The target is a class I SAM-dependent methyltransferase from Altererythrobacter, an enzyme of the family that moves methyl groups from S-adenosylmethionine onto other molecules. The sequence used here may be only one domain of it.

Target sequence: MPRLTFDSAILDVGCGEGARLEKLAKLGFANLTGIDAFLPQAREGRRPLGITLIRGKLNSHDRKNDCITMHHSLEHAPDLKALLETARARLNPGGKIFVRLPLLQDEIWAKYGADWAQVDAPRHLYLFTPEAFVSLAGRAALKCIAHGTDTLGWSLAWSETCARDIPSNNLDGTANALPLTKQEISAFEEQAKALNARDKGDQGYFVLEPA

The binder is a 67-residue minibinder built mostly from helices.

Starting binder sequence: MDPQLSFEDVFQGVDSQTYLVPPELPEDFDSLPKEIRKLYLFKIIQESDDPAEREEARRMLAEVSAE

Modelled complex:
């Protein structure tokens, strides 16, 4: 697999307010840019830790990058093929695209159905199987050179909470309060590991390069 | 020295299950499996308030990842 250096130009598409870019900066990456069509204007520009945030769509940004990432941002796009084609056009030689998105998987669907946390139908325009996504990438002249699932136990725990009709937040509004014991959460982490070992998790990742 | 990290190490690492470990290295750190050692280092990088501690953890992460 190609490797990143701390000087690699990384662009995060659908970056929100840049929380993931902040984690990358803490790892040591110095050339970080995020682009998001819904970024508040007050958040645009240079941010702490050397991050640059841009309000806009990828097709209005013509700088080349060594790595373009799309974490849970692609499934909201009205034209996925065009977005992938634009991303391909914004790669430096040897550049890669890293995509993370929810995947429709038989085992998880059989267990949770409509309670599956990643269904989120009003906000998700598409649900992909792994094969369907690889086929779509191919139509954008992108080859998938690595893929798998990296589901977190939180996704499974959230689906279980929905199946029990339990609110996902505490009454005091804290965002990290699942109504589950640490032992239950640990069990969900073990389930997630087992699913990922068979590429059956509900969070897929894909590494793409020009074909 | 330019650390080199794989795509998976970078993007799976920043979203890793760091809540499973404390924010300090155990005494037996060097004997732990590679992936567990990386998890401890990601935890320190993400949560330490000490820039020098974060810098050391990043240096160690590059070494562990190169194994």
């Amino acid at each position: 697999m190609p490797r990143l250096t701390f000087d690699s130009a990384i662009l995060d598409v659908g970056c929100g307010e840049g929380a993931r870019l902040e984690k990358l900066a803490k790892l040591g990456f110095a050339n970080l840019t995020g682009i998001d069509a819904f970024l508040p204007q007050a958040r645009e520009g240079r941010r702490p830790l050397g991050i640059t945030l841009i309000r806009g769509k990828l097709n209005s940004h013509d700088r080349k990058n060594d790595c373009i990432t799309m974490h849970h941002s692609l499934e909201h796009a009205p034209d996925l093929k065009a977005l992938l084609e634009t991303a391909r056009a914004r790669l430096n030689p040897g550049g890669k695209i890293f995509v993370r998105l929810p995947l429709l998987q038989d085992e998880i669907w059989a267990k949770y159905g409509a309670d599956w946390a990643q269904v989120d139908a009003p906000r998700h325009l598409y649900l992909f199987t792994p094969e369907a996504f690889v086929s779509l990438a191919g139509r954008a002249a992108l080859k998938c050179i690595a893929h798998g699932t990296d589901t977190l136990g939180w996704s499974l725990a959230w689906s279980e909470t929905c199946a029990r009709d339990i609110p996902s937040n505490n009454l005091d509004g804290t965002a990290n309060a699942l109504p589950l014991t640490k032992q239950e959460i640990s069990a969900f982490e073990e389930q997630a590991k087992a699913l990922n070992a068979r590429d059956k998790g509900d969070q897929g990742y894909f590494v793409l390069e020009p074909a | 020295m330019d650390p080199q990290l794989s795509f998976e190490d970078v993007f799976q690492g920043v979203d890793s299950q760091t809540y499973l470990v404390p924010p300090e290295l155990p005494e037996d750190f060097d004997s732990l499996p590679k992936e567990i050692r990386k998890l401890y280092l990601f935890k320190i990088i993400q949560e330490s308030d000490d820039p020098a501690e974060r810098e050391e953890a990043r240096r160690m992460l590059a070494e562990v990842s190169a194994e």

The site on the target is a greasy patch with a charged rim. L4, F6, L24, L27, F29, C67 and F98 supply most of the nonpolar surface. Around them sit the basic residues R20, K23, K26 and R100, with D150, E189 and Y205 further along. The binder's first helix lays F7, V10 and F11 on the patch, the second brings D15 to the basic rim, and the third sets F42 and I45 against L27.

All structures and outcomes below are computer predictions; nobody has measured whether any of these designs binds. Each design is compared with the parent, the best design so far.

## Trial 1: F11L

The edit F11L is less likely to bind than the parent, by the model, so the parent stays. In the parent, the binder's F11 sits on L4, L24, C67, T69, H71 and F98 of the target, and its backbone hydrogen-bonds to R100. The new contacts can't be read with confidence. A likely reason is that leucine, smaller and without an aromatic ring, fills this pocket less well.

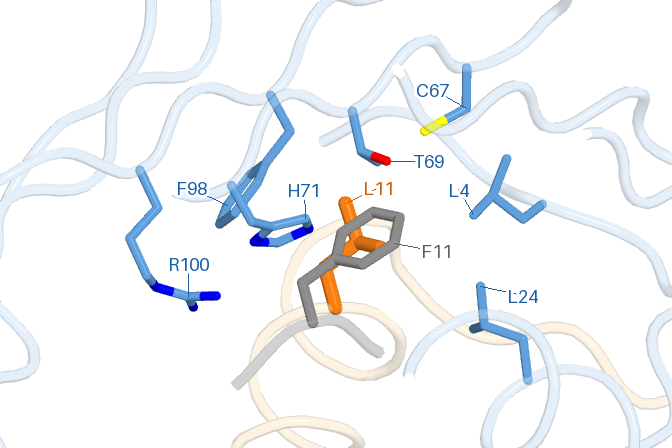
Close-up of F11L, with the old side chain in gray, the new one in orange and target residues L4, L24, C67, T69, H71, F98 and R100 in blue. These views use one predicted model apiece and draw its polar contacts as dashes; some don't hold up in repeat predictions, and the text doesn't count them.

## Trial 2: I45L + R58S

The pair I45L + R58S scores below the parent in the prediction and is not kept. Binder I45, on helix 3, rests on K26 and L27. R58, on helix 4, covers L27 and uses its side chain to hydrogen-bond to the backbone of K26. Serine is too short to replace arginine's reach, which may matter, but the two edits came together and the new pose is uncertain, so neither can be blamed alone.

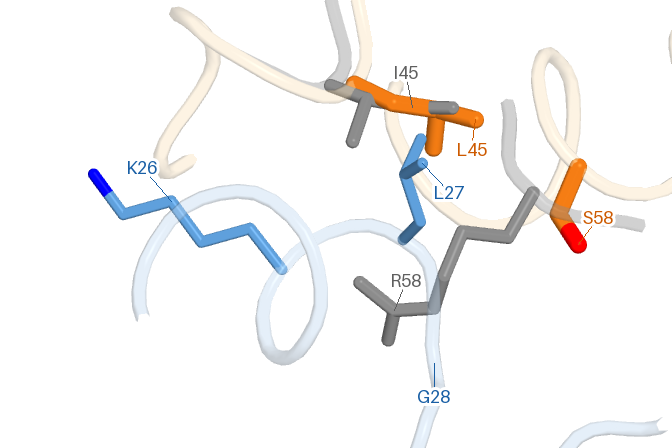
Close-up of I45L + R58S near target residues K26, L27 and G28.

## Trial 3: F11L + R58N

F11L + R58N is predicted to bind more weakly, and the parent is unchanged. The phenylalanine on the L24, C67 and F98 surface shrinks to leucine, while the arginine beside K26 and L27 becomes a shorter, uncharged asparagine. F11L also falls behind on its own, so it may contribute here; the share due to R58N can't be separated.

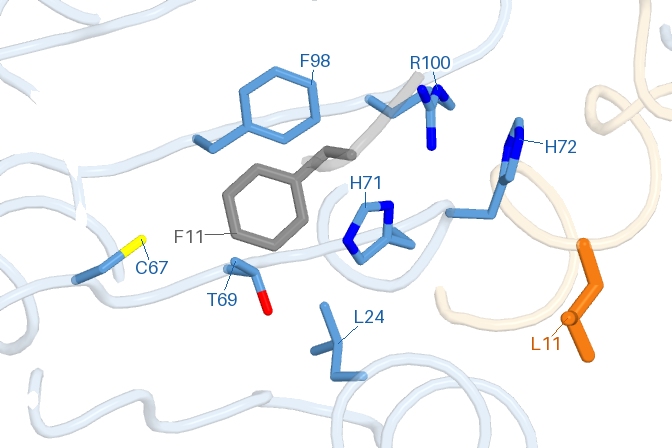
Close-up of F11L, laid onto the parent's pose, with target residues L24, C67, T69, H71, H72, F98 and R100.

## Trial 4: F11H

With F11H, the complex is predicted to be destabilized, and the parent carries on. Histidine keeps an aromatic ring, but a smaller and more polar one. Since F11's surroundings include L4, L24, C67 and F98, that added polarity probably suits the pocket poorly. The model gives no reliable placement for H11, so this remains an inference.

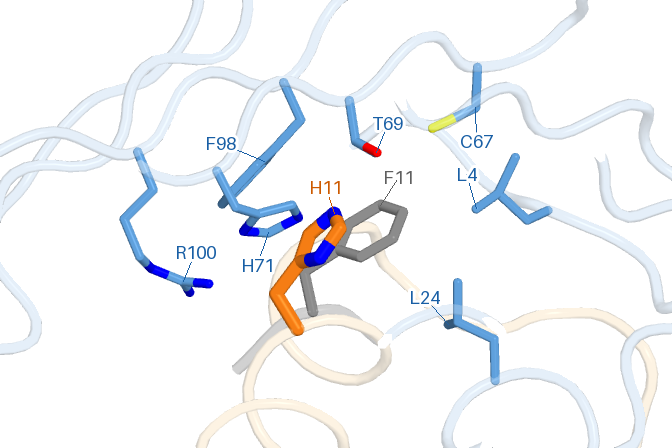
Close-up of F11H among target residues L4, L24, C67, T69, H71, F98 and R100.

## Trial 5: R58G

R58G comes out behind the parent in the prediction, and is set aside. This design tests position 58 alone. Glycine has no side chain, so it can neither make the arginine's hydrogen bond to the backbone of K26 nor cover L27. Losing those two contacts is the simplest explanation.

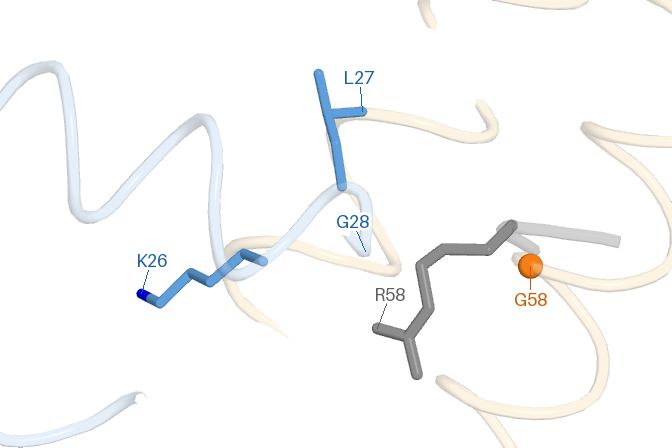
Close-up of R58G, laid onto the parent's pose, with target residues K26, L27 and G28.

## Trial 6: V14L + D15L

V14L + D15L is less likely to bind, by the model; the parent holds its place. On helix 2, V14 lies against K23, L24 and L27, and D15 forms salt bridges with the target's R20 and R100. The first edit keeps a nonpolar side chain, while the second removes a negative charge facing two positive ones. That lost charge is a plausible cause, though the pair doesn't isolate it.

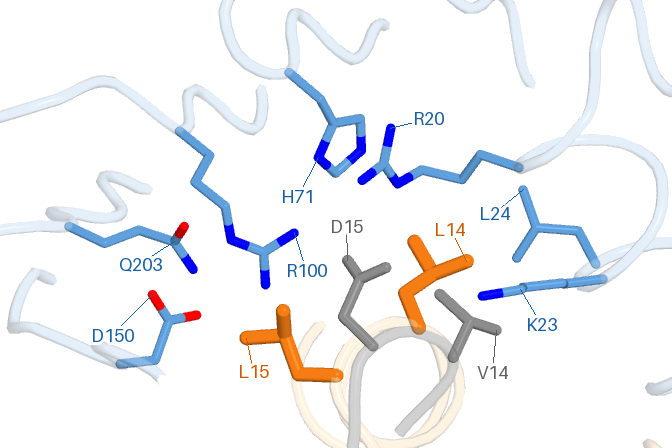
Close-up of V14L + D15L, laid onto the parent's pose, with target residues R20, K23, L24, H71, R100, D150 and Q203.

## Trial 7: Q4G + I36M

Q4G + I36M is predicted to bind more tightly than the parent, and becomes the new parent. Q4 had leaned on R3 and hydrogen-bonded to it through its backbone; G4 hardly meets R3 at all. Position 36 has no steady target contact before or after. Elsewhere, M1 now rests on F6 and F7 reaches V207, while the backbone bonds from L5 to L4 and from F11 to R100 disappear. These mixed changes don't clearly explain the gain, nor say which edit matters.

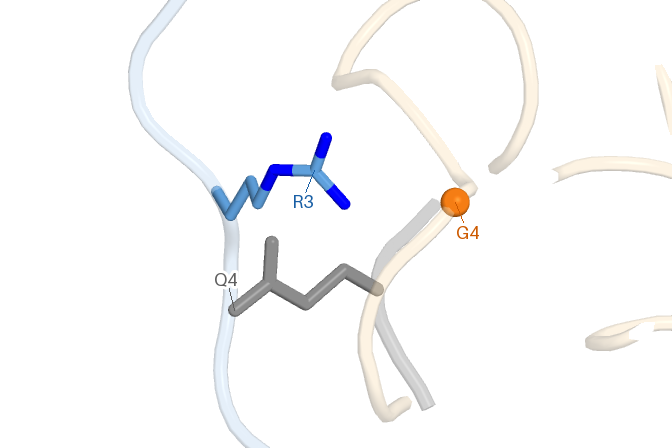
Close-up of Q4G, with the old binder laid onto the new pose, beside target residue R3.

## Trial 8: L5E

L5E scores far below the parent in the prediction and is dropped. In the parent, L5 makes only slight contact with R3. Glutamate's negative charge might look attractive beside an arginine, yet the predicted loss is large. The contacts don't explain it, and no trustworthy pose shows where E5 goes.

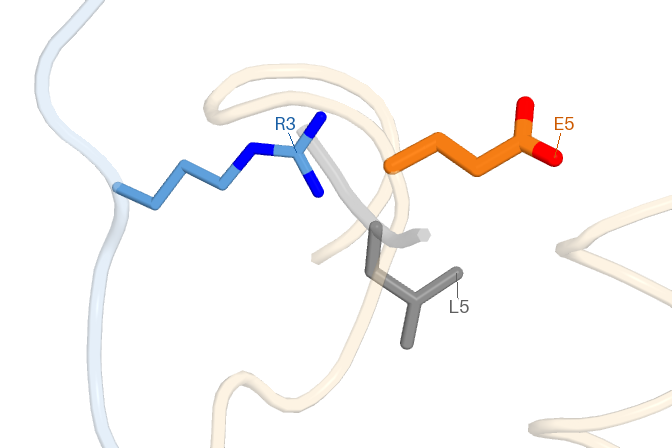
Close-up of L5E beside target residue R3.

## Trial 9: V10T

The edit V10T is predicted to bind more weakly, so the parent remains. V10 touches L4 and F29; T10 keeps only F29. Some contacts are gained, including a hydrogen bond from D15 to Q203 and the return of F11's backbone bond to R100, but V14 loses its backbone bond to K23. Threonine is close to valine in size but more polar, which probably fits this greasy spot less well.

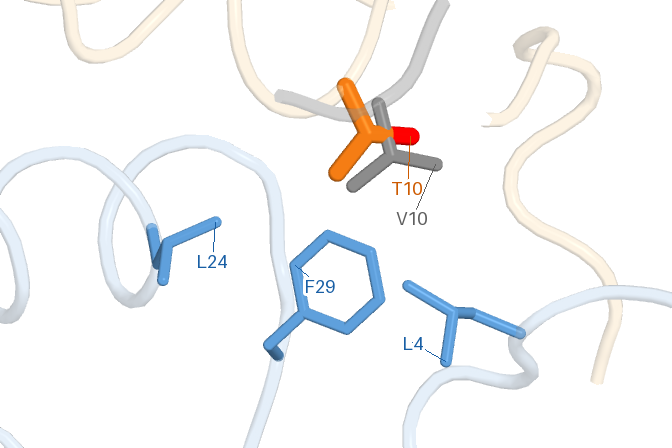
Close-up of V10T near target residues L4, L24 and F29.

## Trial 10: V10W + L20N

V10W + L20N is much less likely to bind, by the model, and the parent is kept. V10 sits against L4 and F29, while L20, on helix 2, touches E189. Tryptophan is far bulkier than valine and may not fit the existing space; asparagine replaces a nonpolar side chain with a polar one. The contacts of the new design are unresolved, and the large loss can't be assigned to either edit.

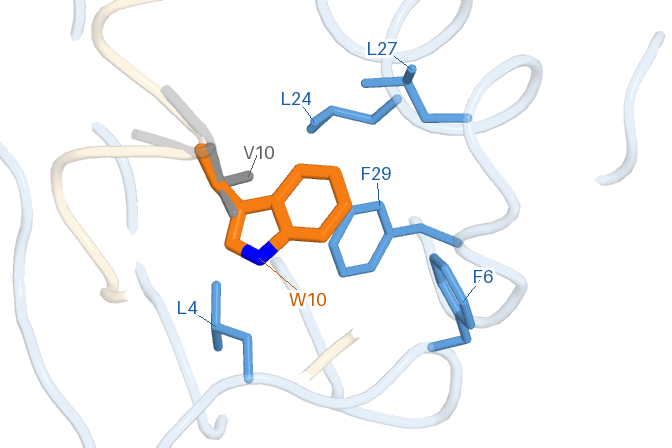
Close-up of V10W near target residues L4, F6, L24, L27 and F29.

## Trial 11: S48T

S48T comes out ahead of the parent in the prediction and is carried forward. Residue 48 lies in a loop and has no steady contact with the target, as serine or as threonine. The visible change is elsewhere: binder R54 now lies along K26, despite their like charges. That pairing is no obvious benefit, so the contacts leave the improvement unexplained.

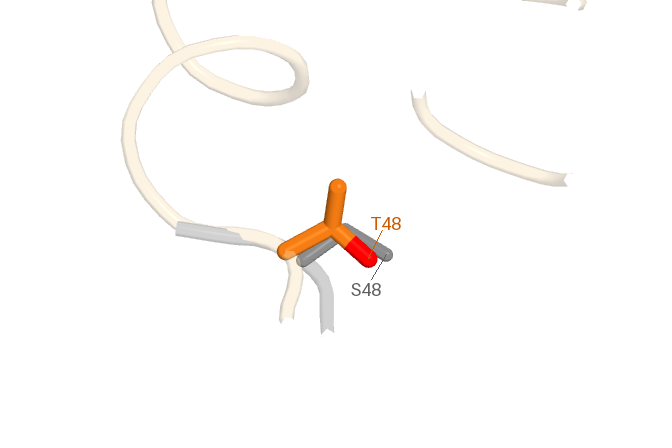
Close-up of S48T, with no target residue near enough to be drawn.

## Trial 12: Q46F

Q46F is predicted to stabilize the complex, and this design is the next parent. Q46 touched K23 and used its side chain to hydrogen-bond to that residue's backbone. F46 gives up this bond but still lies on K23, adds contact with L27, and keeps its own backbone bond to K26. A large nonpolar ring beside L27 probably repays the lost hydrogen bond.

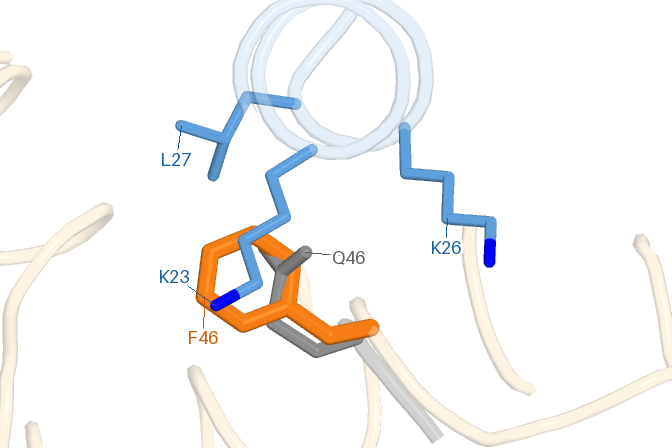
Close-up of Q46F with target residues K23, K26 and L27.

## Trial 13: V14Q + F42R

V14Q + F42R is predicted to destabilize the complex badly, and the parent stands. V14 rests on R20, K23 and L24, and F42 covers L27. Both edits replace nonpolar side chains with polar ones, and R42 also brings positive charge to a site already rich in it. Either change could hurt; with no dependable pose, their effects can't be told apart.

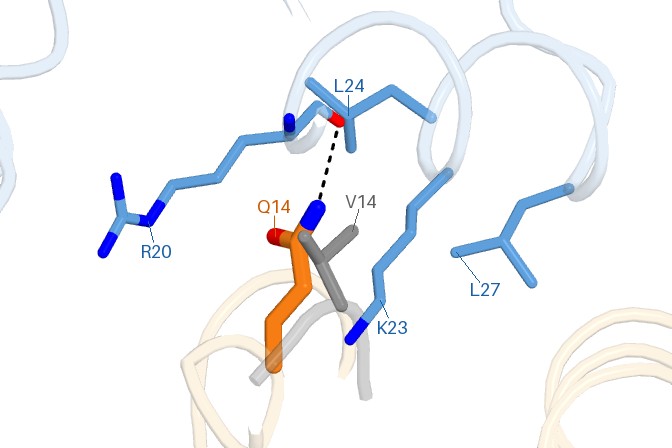
Close-up of V14Q near target residues R20, K23, L24 and L27.

## Trial 14: S6V + V10L

S6V + V10L is more likely to bind than its parent, by the model, and takes over as parent. S6 only grazed R3, whereas V6 sits on L27 and F29. V10 touched F29; L10 covers K23, L24 and L27, and its backbone bonds to R20. The whole pose shifts, and F7 trades K96 and V207 for I10, L24 and F29. More nonpolar surface against the patch is a reasonable explanation, shared between the two edits.

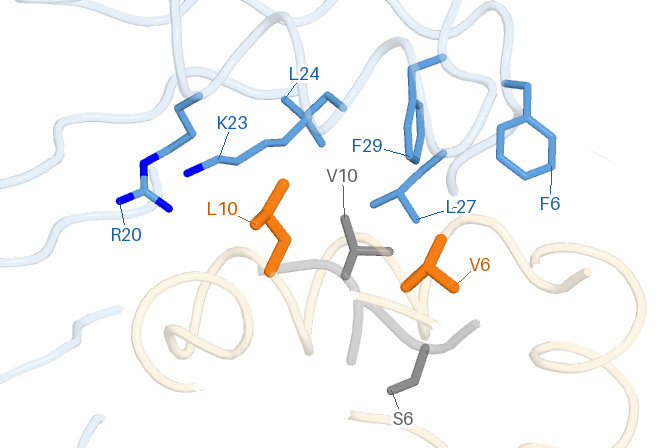
Close-up of S6V + V10L, with the old binder laid onto the new pose, near target residues F6, R20, K23, L24, L27 and F29.

## Trial 15: Q12V + D15E

Q12V + D15E scores below the parent in the prediction and goes no further. Q12 lightly touched R100, D150 and Y205; V12 meets only Y205. D15 had salt bridges with R20 and K23, but E15 keeps only the one with R20. Glutamate carries the same charge on a longer side chain, so the lost K23 bridge may explain part of the result. The edits aren't tested separately.

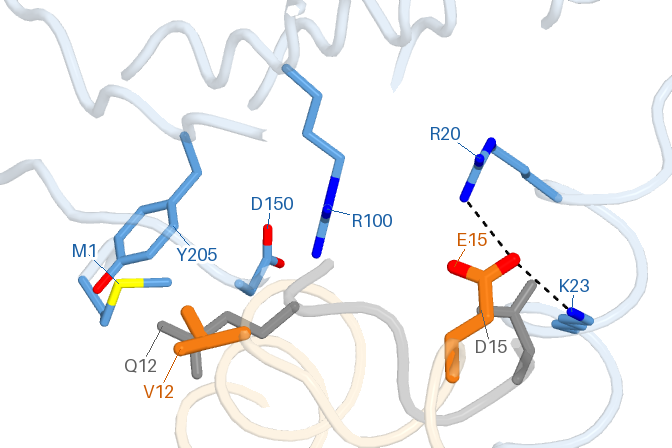
Close-up of Q12V + D15E with target residues M1, R20, K23, R100, D150 and Y205.

## Trial 16: R58E

R58E is predicted to bind far more weakly, and the parent is retained. By now R58 makes only light contact with K26, L27 and G28. A negative side chain near K26 might seem helpful, yet the predicted loss is large. The contacts give no clear reason, and E58 has no reliable pose.

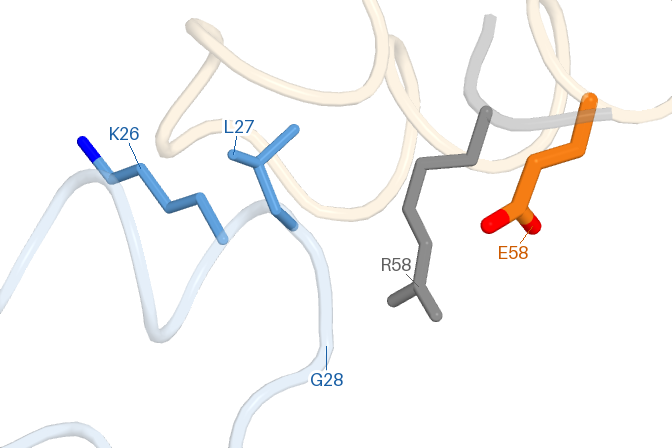
Close-up of R58E, laid onto the parent's pose, with target residues K26, L27 and G28.

## The final design

The best design overall is the one from S6V + V10L, which also carries Q4G, I36M, S48T and Q46F. It is predicted to bind far more tightly than the starting design.

Final binder sequence: MDPGLVFEDLFQGVDSQTYLVPPELPEDFDSLPKEMRKLYLFKIIFETDDPAEREEARRMLAEVSAE

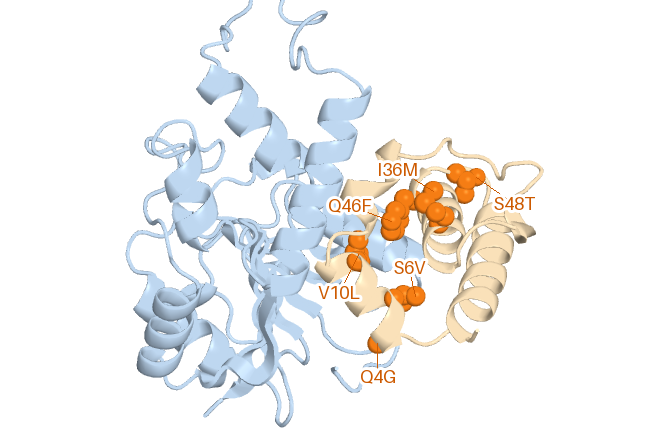
The whole final complex, with the target in pale blue, the binder in pale orange and the side chains that differ from the start as orange spheres.

## What this target wants from a binder

The predictions favor a nonpolar face on helix 1. F7 fills the space among L4, I10, L24, F29, C67 and F98, while V6 and L10 cover L27 and its neighbors. At position 10, threonine falls behind valine; leucine appears in a better design, but only alongside S6V, and tryptophan in a much worse one, but only alongside L20N. Position 11 favors phenylalanine: leucine and histidine each fall behind when tested alone.

On helix 3, F42, I45 and F46 gather around L27. Only F46 has support from a single edit; the evidence for F42 and I45 comes from paired edits.

The basic rim calls for a negative partner, and D15 bridges R20 and K23 in the final design. Both replacements at 15 accompany weaker predictions, though each came with a second edit. Arginine is the favored choice at 58, where glycine and glutamate each lose on their own, even though its final contacts are light.

What to avoid, by these predictions, is shrinking or polarizing F11, adding polarity at position 10, or placing glutamate at 5 or 58 merely because a basic residue is near. The gains with S48T and Q4G + I36M are a reminder that some predicted improvements have no clear explanation in the contacts.